# Fitting an antibody to a WYL domain-containing protein

This site on a WYL domain-containing protein from Hyphomicrobiales posed a problem of mixed chemistry: charged loops lay beside aromatic and aliphatic side chains. Covering nonpolar surface is generally favorable, but taking water away from nearby charges carries a cost.

Target sequence: MHQGTLCDAIKGKNVITIRYDDDILERTFAPYIVYRSTKNNVLVAGYQINNPAEPFENNEWRNLTVDKLKAISITNDTFRVDVEFDPFHERYRGRVICHVSKYGQ

Starting antibody Fv: VH: QVQLVESGGGVVQPGRSLRLSCAASGFNLSNNNMHWVRQAPGKGLEWVAVIYAIFDGKYYTDSVKGRFTISRDNSKNTLYLQMNTLRAEDTAVYYCARFPFYVHVAFKNYNNVWGKGTTVTVSS VL: DIQMTQSPSSLSASVGDRVTITCRASQSISDDLNWYQQKPGKAPKLLIYAASRLQSGVPSRFSGSGSGTDFTLTISSLQPEDFATYYCQQDLNRKITFGGGTKVEIK

Backbone model:
């Protein structure tokens, strides 16, 4: 379970590298929120900065299943929080484990 | 490789409607914040509308609220601007754009893209 | 809404001159400011993002500075191809706004 590491990265607004599901190569990811889905799966949502298996211009919002994470490393690089993000959105209601602060960009 | 192409402009009478389209290639429109910006002849840039990726939040400049609707069709990778009750002051070149968005400052592939624009003329 | 006041509205300068364009926000926008160049009949082109970061492929004679409410675009040595209109743009809030533009004329 990588939940604690994800929440540490989220608190620091740190970019992470992850190996996800069947990936051969690592993705770079900016994690915003860890929450429990209505099916009781733990998800991490954020911006996928780069995935070598995908087009070069990524920077796309994604939801990943935490149980499918094979590896995580926290980098020293930080990221900007999207102004639209709202951890209190009804999508997450009552199921938030941790989330980015919008202060201190 | 990344490209935006607007279409649907034309000459229309006041009070009529027009729908602009913006076809995106090289990226998934649904996962990106997308904007419309207009420029009246001889004038500056005016932001018109945005649709956000995260929650499909839609926001408009005050002069078009209630008349214009931004939307997208993810299956066609196409952004739309429905313009109802057109007025002479809506005459402009309309651009669709993906504005600067940087999640991480070390990446130099900045994702700003503008289309070439499509012209809307509202006149009697 | 955040208003962006850009000055001057126009200027004339010679090749080789140092040109400075300013932009003032009606409230603090931190470093959430972008600069664009637009040539006649063309879509705008991004020059500077996050107040001071140079976009890939933009000549190093362009630079941006400032934070909070007061921002500056500088062209250190004006070239003939720099004839254009320049816009600042804030993206702090969900609604963005542009400055009124600065037309740069080359003599």
């Amino acid at each position: 379970m990588h939940q604690g590491t994800l929440c540490d990265a989220i608190k620091g607004k740190n970019v992470i590298t992850i190996r996800y599901d069947d990936d051969i190569l690592e993705r770079t990811f900016a994690p915003y929120i860890v929450y429990r889905s209505t099916k009781n799966n733990v998800l991490v949502a954020g911006y996928q900065i780069n995935n070598p298996a995908e087009p070069f211009e990524n920077n796309e919002w994604r939801n990943l299943t935490v149980d499918k994470l094979k590896a995580i490393s926290i980098t020293n690089d930080t990221f900007r929080v999207d102004v639209e993000f709202d951890p209190f959105h009804e999508r997450y209601r009552g199921r938030v484990i941790c989330h980015v602060s919008k202060y201190g960009q | 490789q990344v490209q935006l192409v607007e279409s649907g402009g034309g000459v229309v009478q006041p009070g009529r409607s027009l729908r602009l389209s913006c076809a995106a290639s090289g990226f998934n429109l649904s996962n990106n914040n997308m904007h419309w910006v207009r420029q009246a002849p001889g004038k500056g840039l005016e932001w018109v509308a945005v649709i956000y990726a995260i929650f499909d939040g839609k926001y408009y400049t005050d002069s078009v609220k209630g008349r214009f609707t931004i939307s997208r069709d993810n299956s066609k990778n196409t952004l739309y601007l429905q313009m109802n009750t057109l007025r002479a002051e809506d005459t402009a070149v309309y651009y669709c754009a993906r504005f600067p968005f940087y999640v991480h400052v070390a990446f130099k592939n900045y994702n700003n893209v503008w289309g070439k624009g499509t012209t809307v003329t509202v006149s009697s | 809404d955040i208003q962006m006041t850009q000055s001057p509205s126009s200027l004339s300068a010679s090749v080789g001159d140092r040109v400075t364009i300013t932009c003032r926000a009606s409230q603090s926008i931190s470093d959430d400011l972008n600069w664009y160049q637009q040539k006649p009949g063309k879509a705008p082109k991004l020059l500077i993002y996050a107040a001071s970061r140079l976009q890939s492929g933009v000549p190093s004679r362009f630079s941006g500075s400032g934070s909070g409410t007061d921002f500056t675009l500088t062209i250190s040595s004006l070239q003939p191809e720099d004839f254009a209109t320049y816009y600042c743009q804030q993206d702090l809030n969900r609604k963005i706004t542009f400055g009124g533009g600065t037309k740069v004329e080359i003599k």

All structures and binding outcomes here were computed rather than measured. Each design was made from the template, meaning the best design so far. Numbering runs sequentially along each chain, without an antibody scheme. Binder residues are marked heavy or light, and all others belong to the target.

## The heavy-chain loops and the acidic side of the site

With heavy Y52W/I54F, the binder was predicted to bind less avidly than the template. Heavy Y52 had rested against V83 and E84, while heavy I54 had fitted among W61, D82, E84 and F85. No reliable pose emerged. Larger rings may have crowded CDR-H2, though neither change was tested alone.

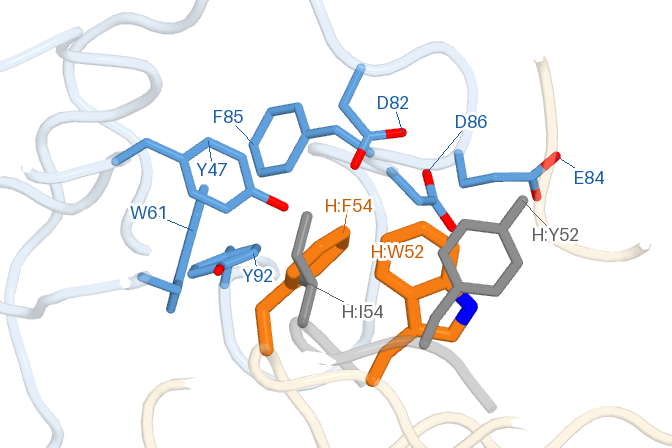
Heavy Y52W/I54F near target W61, D82, E84 and F85, with old side chains gray, new ones orange and target residues blue. Dashes in these pictures mark polar contacts in a single prediction; the text counts only contacts that most of the models share.

Heavy G26L/Y59L seemed to hurt predicted binding. Heavy G26 in CDR-H1 had made no lasting contact, but heavy Y59 in CDR-H2 had hydrogen-bonded to E84. Leucine cannot supply that side-chain bond, a plausible cost, although the new complex was too uncertain to inspect.

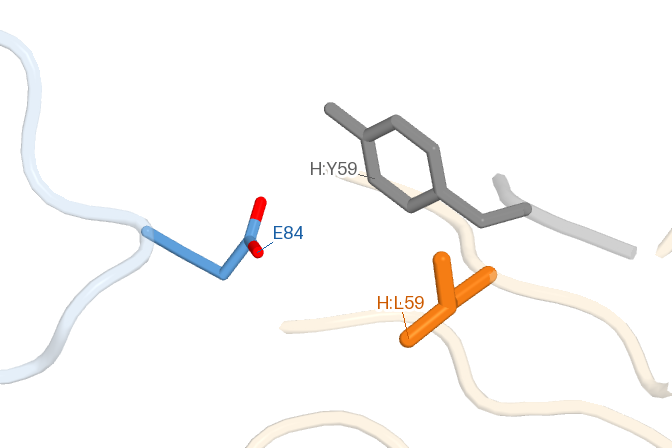
Heavy Y59L beside target E84.

Once heavy N28T/V103P was present, the binder's modelled hold loosened. Both original residues had formed backbone hydrogen bonds, heavy N28 in CDR-H1 to E60 and heavy V103 in CDR-H3 to R80. The valine had also touched Y47, I49 and F79. Proline lacks an amide hydrogen and restricts the backbone, which might explain why no dependable pose was found.

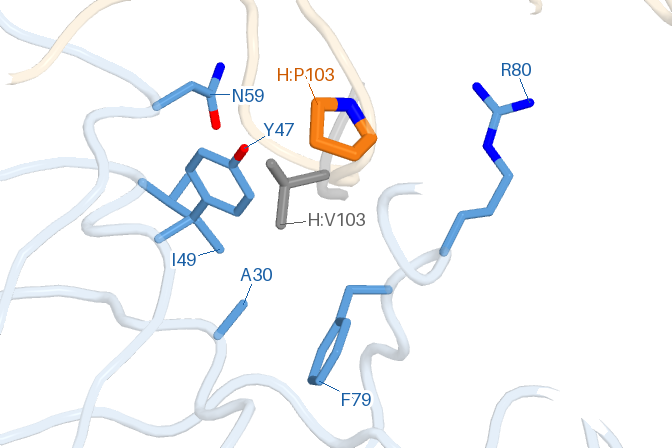
Heavy V103P among target Y47, I49, F79 and R80.

Heavy F55G with light R94F yielded a binder expected to grip less firmly than the template. Heavy F55 had nestled among target E84, F85, D86, H89, R91 and Y92. Light R94 in CDR-L3 had paired with E84 while lying near the like-charged K102. The design could not be placed with confidence, and losing the well-surrounded ring was one likely reason.

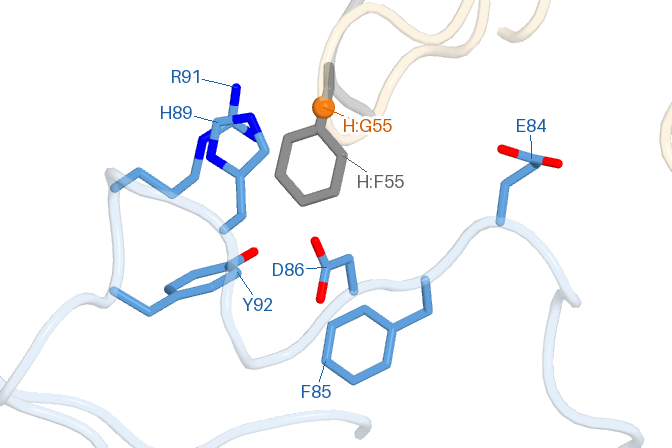
Heavy F55G facing target F85, D86, H89, R91 and Y92.

## Around target R80 and I49

Given heavy I54Y and light D32S, the binder was predicted to bind worse. The changes put a bulky ring near W61 and removed the CDR-L1 carboxylate that had formed a salt bridge with R80. No trustworthy pose was available to show which mattered.

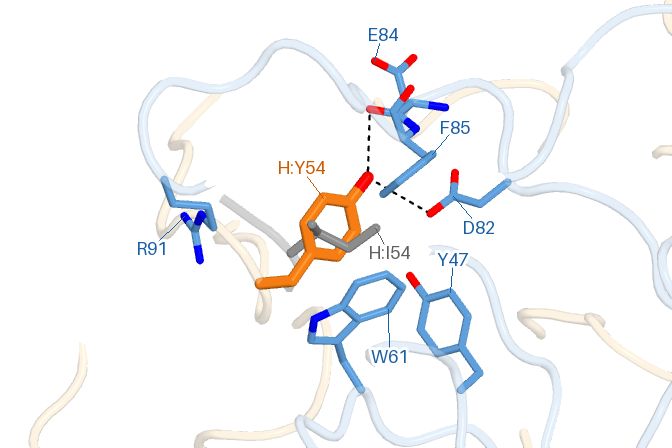
Heavy I54Y near target Y47, W61, D82 and R91.

The design with heavy V103I and light D32Y was computed to bind far more tightly, and it became the template. Heavy I103 kept contact with I49 and F79 but lost Y47 and the backbone bond to R80. Light Y32 traded the salt bridge for packing against R80 and target Y103.

Elsewhere, the backbones of heavy I54, F55 and G57 gained hydrogen bonds to E84, which lost its bond to heavy Y59 and its salt bridge with light R94. Aromatic cover for R80 and a backbone cradle for E84 may both have helped, but the credit belonged to the two changes jointly.

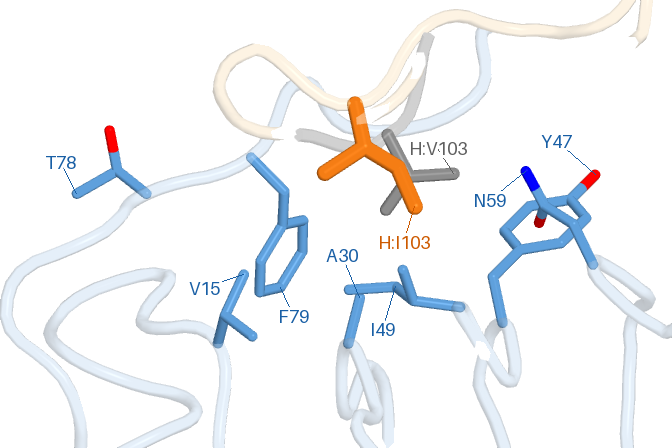
Heavy V103I among target Y47, I49, T78 and F79.

With heavy Y52R/F101I, the binder was expected to bind far less avidly. Heavy R52 formed a salt bridge with D82 but gave up V83. Heavy F101 in CDR-H3 had lain across R80, V81 and D82, whereas isoleucine met Y47. The binder shifted, losing the bonds from heavy N33 to D82 and heavy I54 to E84. The new charge pair apparently could not compensate.

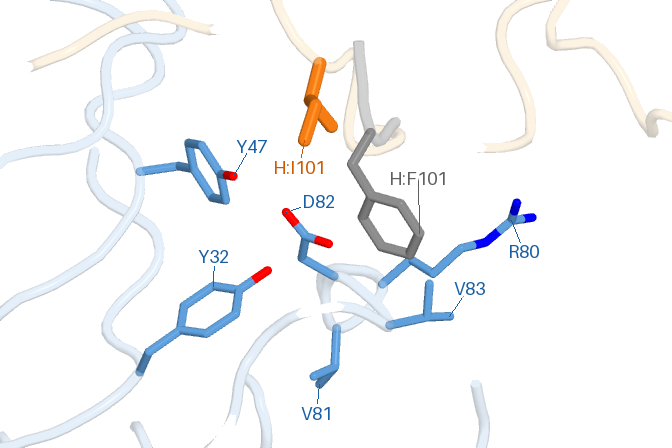
Heavy F101I near target Y47, R80, V81 and D82.

Heavy Y52P/Y110S appeared to hurt computed binding severely. Heavy Y110 in CDR-H3 had only grazed E57, while heavy Y52 had covered V83 and E84. Proline removed that ring and may have distorted CDR-H2, but no credible pose was available to check this.

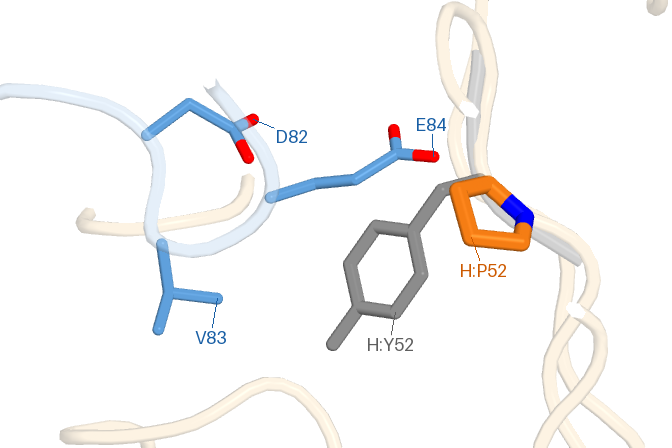
Heavy Y52P, overlaid on the template's pose, beside target D82, V83 and E84.

When heavy F107L and light Y32D were present, the predicted hold loosened. Heavy L107 in CDR-H3 still touched I49 and added N59. Light D32 recovered its salt bridge with R80 but lost the packing against R80 and target Y103. This suggested that a ring served better than a charge here, though the heavy change could also have contributed.

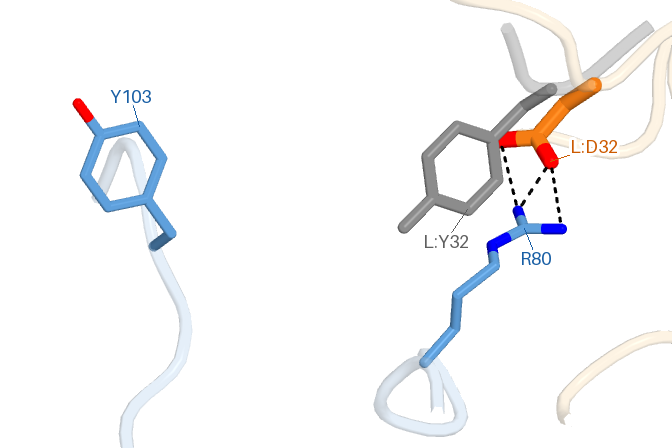
Light Y32D beside target R80 and Y103.

Heavy Y102R/F107V yielded a binder modelled to grip less firmly than the template. Heavy Y102 had only brushed R80, and its replacement made a backbone hydrogen bond there. Heavy V107 scarcely reached I49, which phenylalanine had leaned on, and the pose shifted, separating heavy N33 from D82. Reduced packing or added positive charge near R80 might have been responsible.

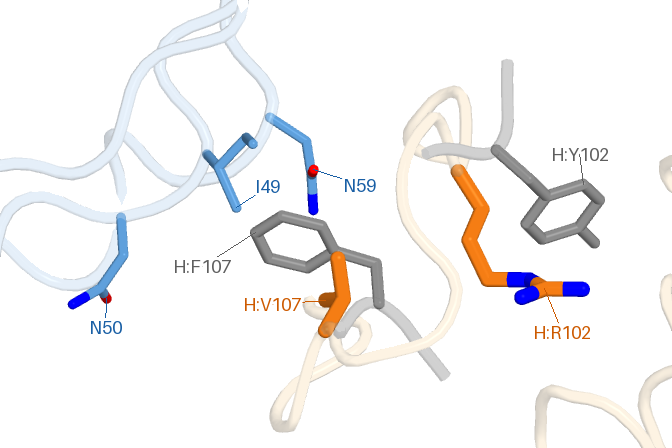
Heavy Y102R/F107V with target I49, N50 and N59.

## CDR-L3 and its neighbors

Given heavy A106V and light L92Y, the binder was predicted to bind better, and both changes were carried forward. Heavy V106 in CDR-H3 reached I49, where alanine had made no steady contact. Light Y92 kept leucine's packing against target Y103 and added a backbone hydrogen bond to it. Either larger side chain could have improved the fit, and contacts also rearranged around heavy CDR-H1.

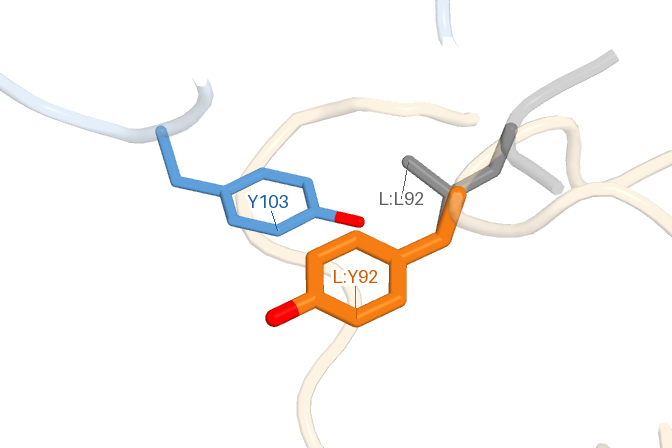
Light L92Y beside target Y103.

The design with heavy D56G and light R94L was computed to bind more tightly and replaced the template. Heavy G56 kept the backbone bond to E84. Light L94 still lay against V83 and E84 but lost arginine's bond to the E84 backbone, and heavy V106 lost I49. The contacts therefore did not explain the gain. Removing a negative charge near E84 may have eased repulsion.

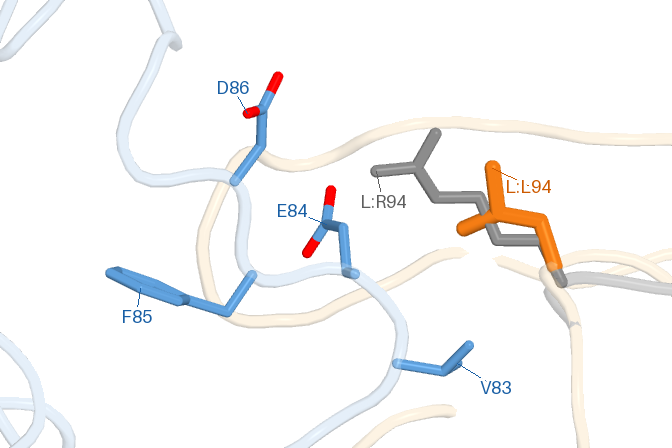
Light R94L near target V83, E84, F85 and D86.

With light Y32Q/Y92A, the binder was expected to bind less avidly. Light Q32 still touched R80, and light A92 just skimmed V83, but neither retained contact with target Y103. Heavy Y102 also lost a backbone bond to R80. The two tyrosines had probably been useful in holding target Y103.

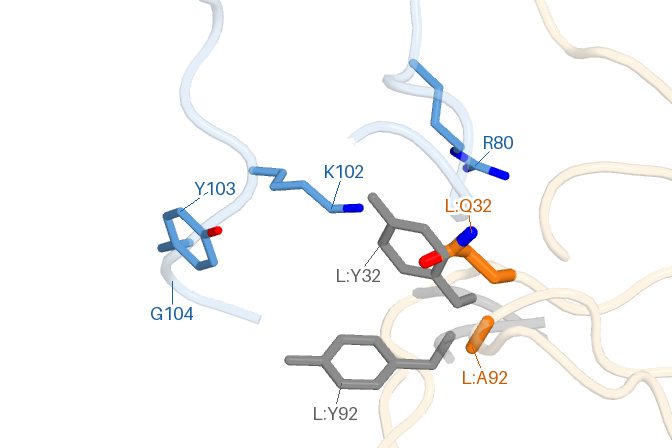
Light Y32Q/Y92A near target R80, K102 and Y103.

## The CDR-H2 turn

Heavy I54W with light Y92L seemed to hurt predicted binding greatly. Tryptophan spread onto F85, D86 and R91 while heavy F55 lost those same contacts, suggesting that the rings competed for space. Light L92 still touched target Y103 but no longer hydrogen-bonded to it.

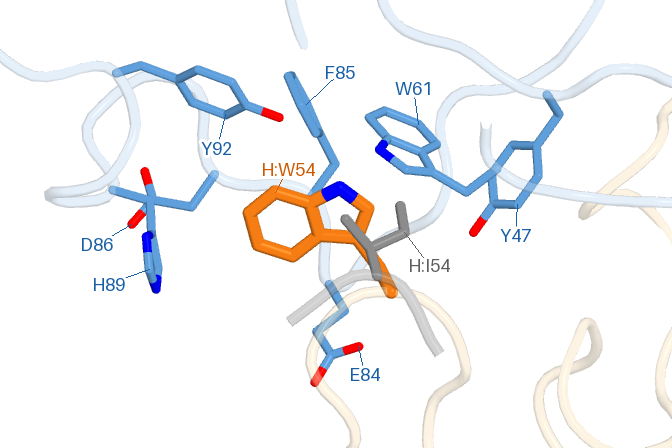
Heavy I54W among target W61, F85, D86, H89 and Y92.

Once heavy I54P/F107R was present, the modelled hold loosened sharply. Heavy P54 kept only W61, losing Y47, D82 and the backbone bonds to E84 and R91. Neighboring heavy F55 lost its own bond to E84. Heavy F107 had rested on F56 in this template, whereas arginine found no stable partner. Proline probably disrupted the cradle, and the lost ring may have added to the cost.

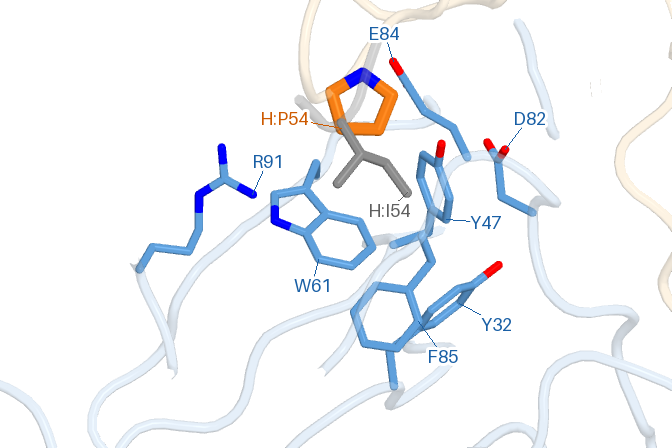
Heavy I54P near target Y47, W61, D82, E84 and R91.

Heavy G57P/Y102I yielded a binder predicted to grip far less firmly than the template. Heavy P57 lost glycine's backbone bond to E84, and heavy I102 touched R80 without tyrosine's backbone bond. The pose shifted, and although heavy I103 now bonded to R80, heavy N33 and I54 lost D82. Again, proline seemed poorly suited to a turn offering backbone amides to an acid.

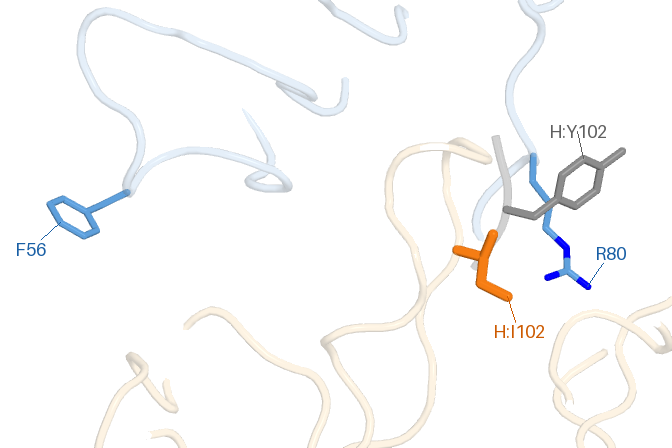
Heavy Y102I near target F56 and R80.

## The whole interface

The best design carried heavy D56G/V103I/A106V and light D32Y/L92Y/R94L. It was predicted to bind far better than the starting antibody, with a confidently modelled interface.

Final sequence: VH: QVQLVESGGGVVQPGRSLRLSCAASGFNLSNNNMHWVRQAPGKGLEWVAVIYAIFGGKYYTDSVKGRFTISRDNSKNTLYLQMNTLRAEDTAVYYCARFPFYIHVVFKNYNNVWGKGTTVTVSS VL: DIQMTQSPSSLSASVGDRVTITCRASQSISDYLNWYQQKPGKAPKLLIYAASRLQSGVPSRFSGSGSGTDFTLTISSLQPEDFATYYCQQDYNLKITFGGGTKVEIK

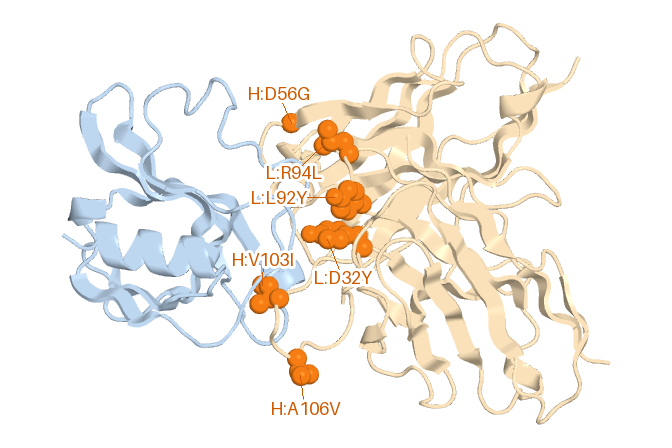
The final complex, with the target pale blue, the binder pale orange and side chains that differ from the start as orange spheres.

Because changes came in pairs, preferences at single positions remained inferences. The predictions favored a CDR-H2 turn that held E84 through the backbone of heavy 54 to 57, with tyrosine at heavy 52, isoleucine at heavy 54, phenylalanine at heavy 55 and glycines at heavy 56 and 57. In CDR-H3, they favored aromatics at heavy 101, 102 and 107, with branched aliphatic residues at heavy 103 and 106. Tyrosines at light 32 and 92 suited target R80 and Y103, and leucine at light 94 suited V83.

The predictions argued against prolines in the contacting loops, large rings at heavy 54, and giving up aromatic packing for the sake of a salt bridge.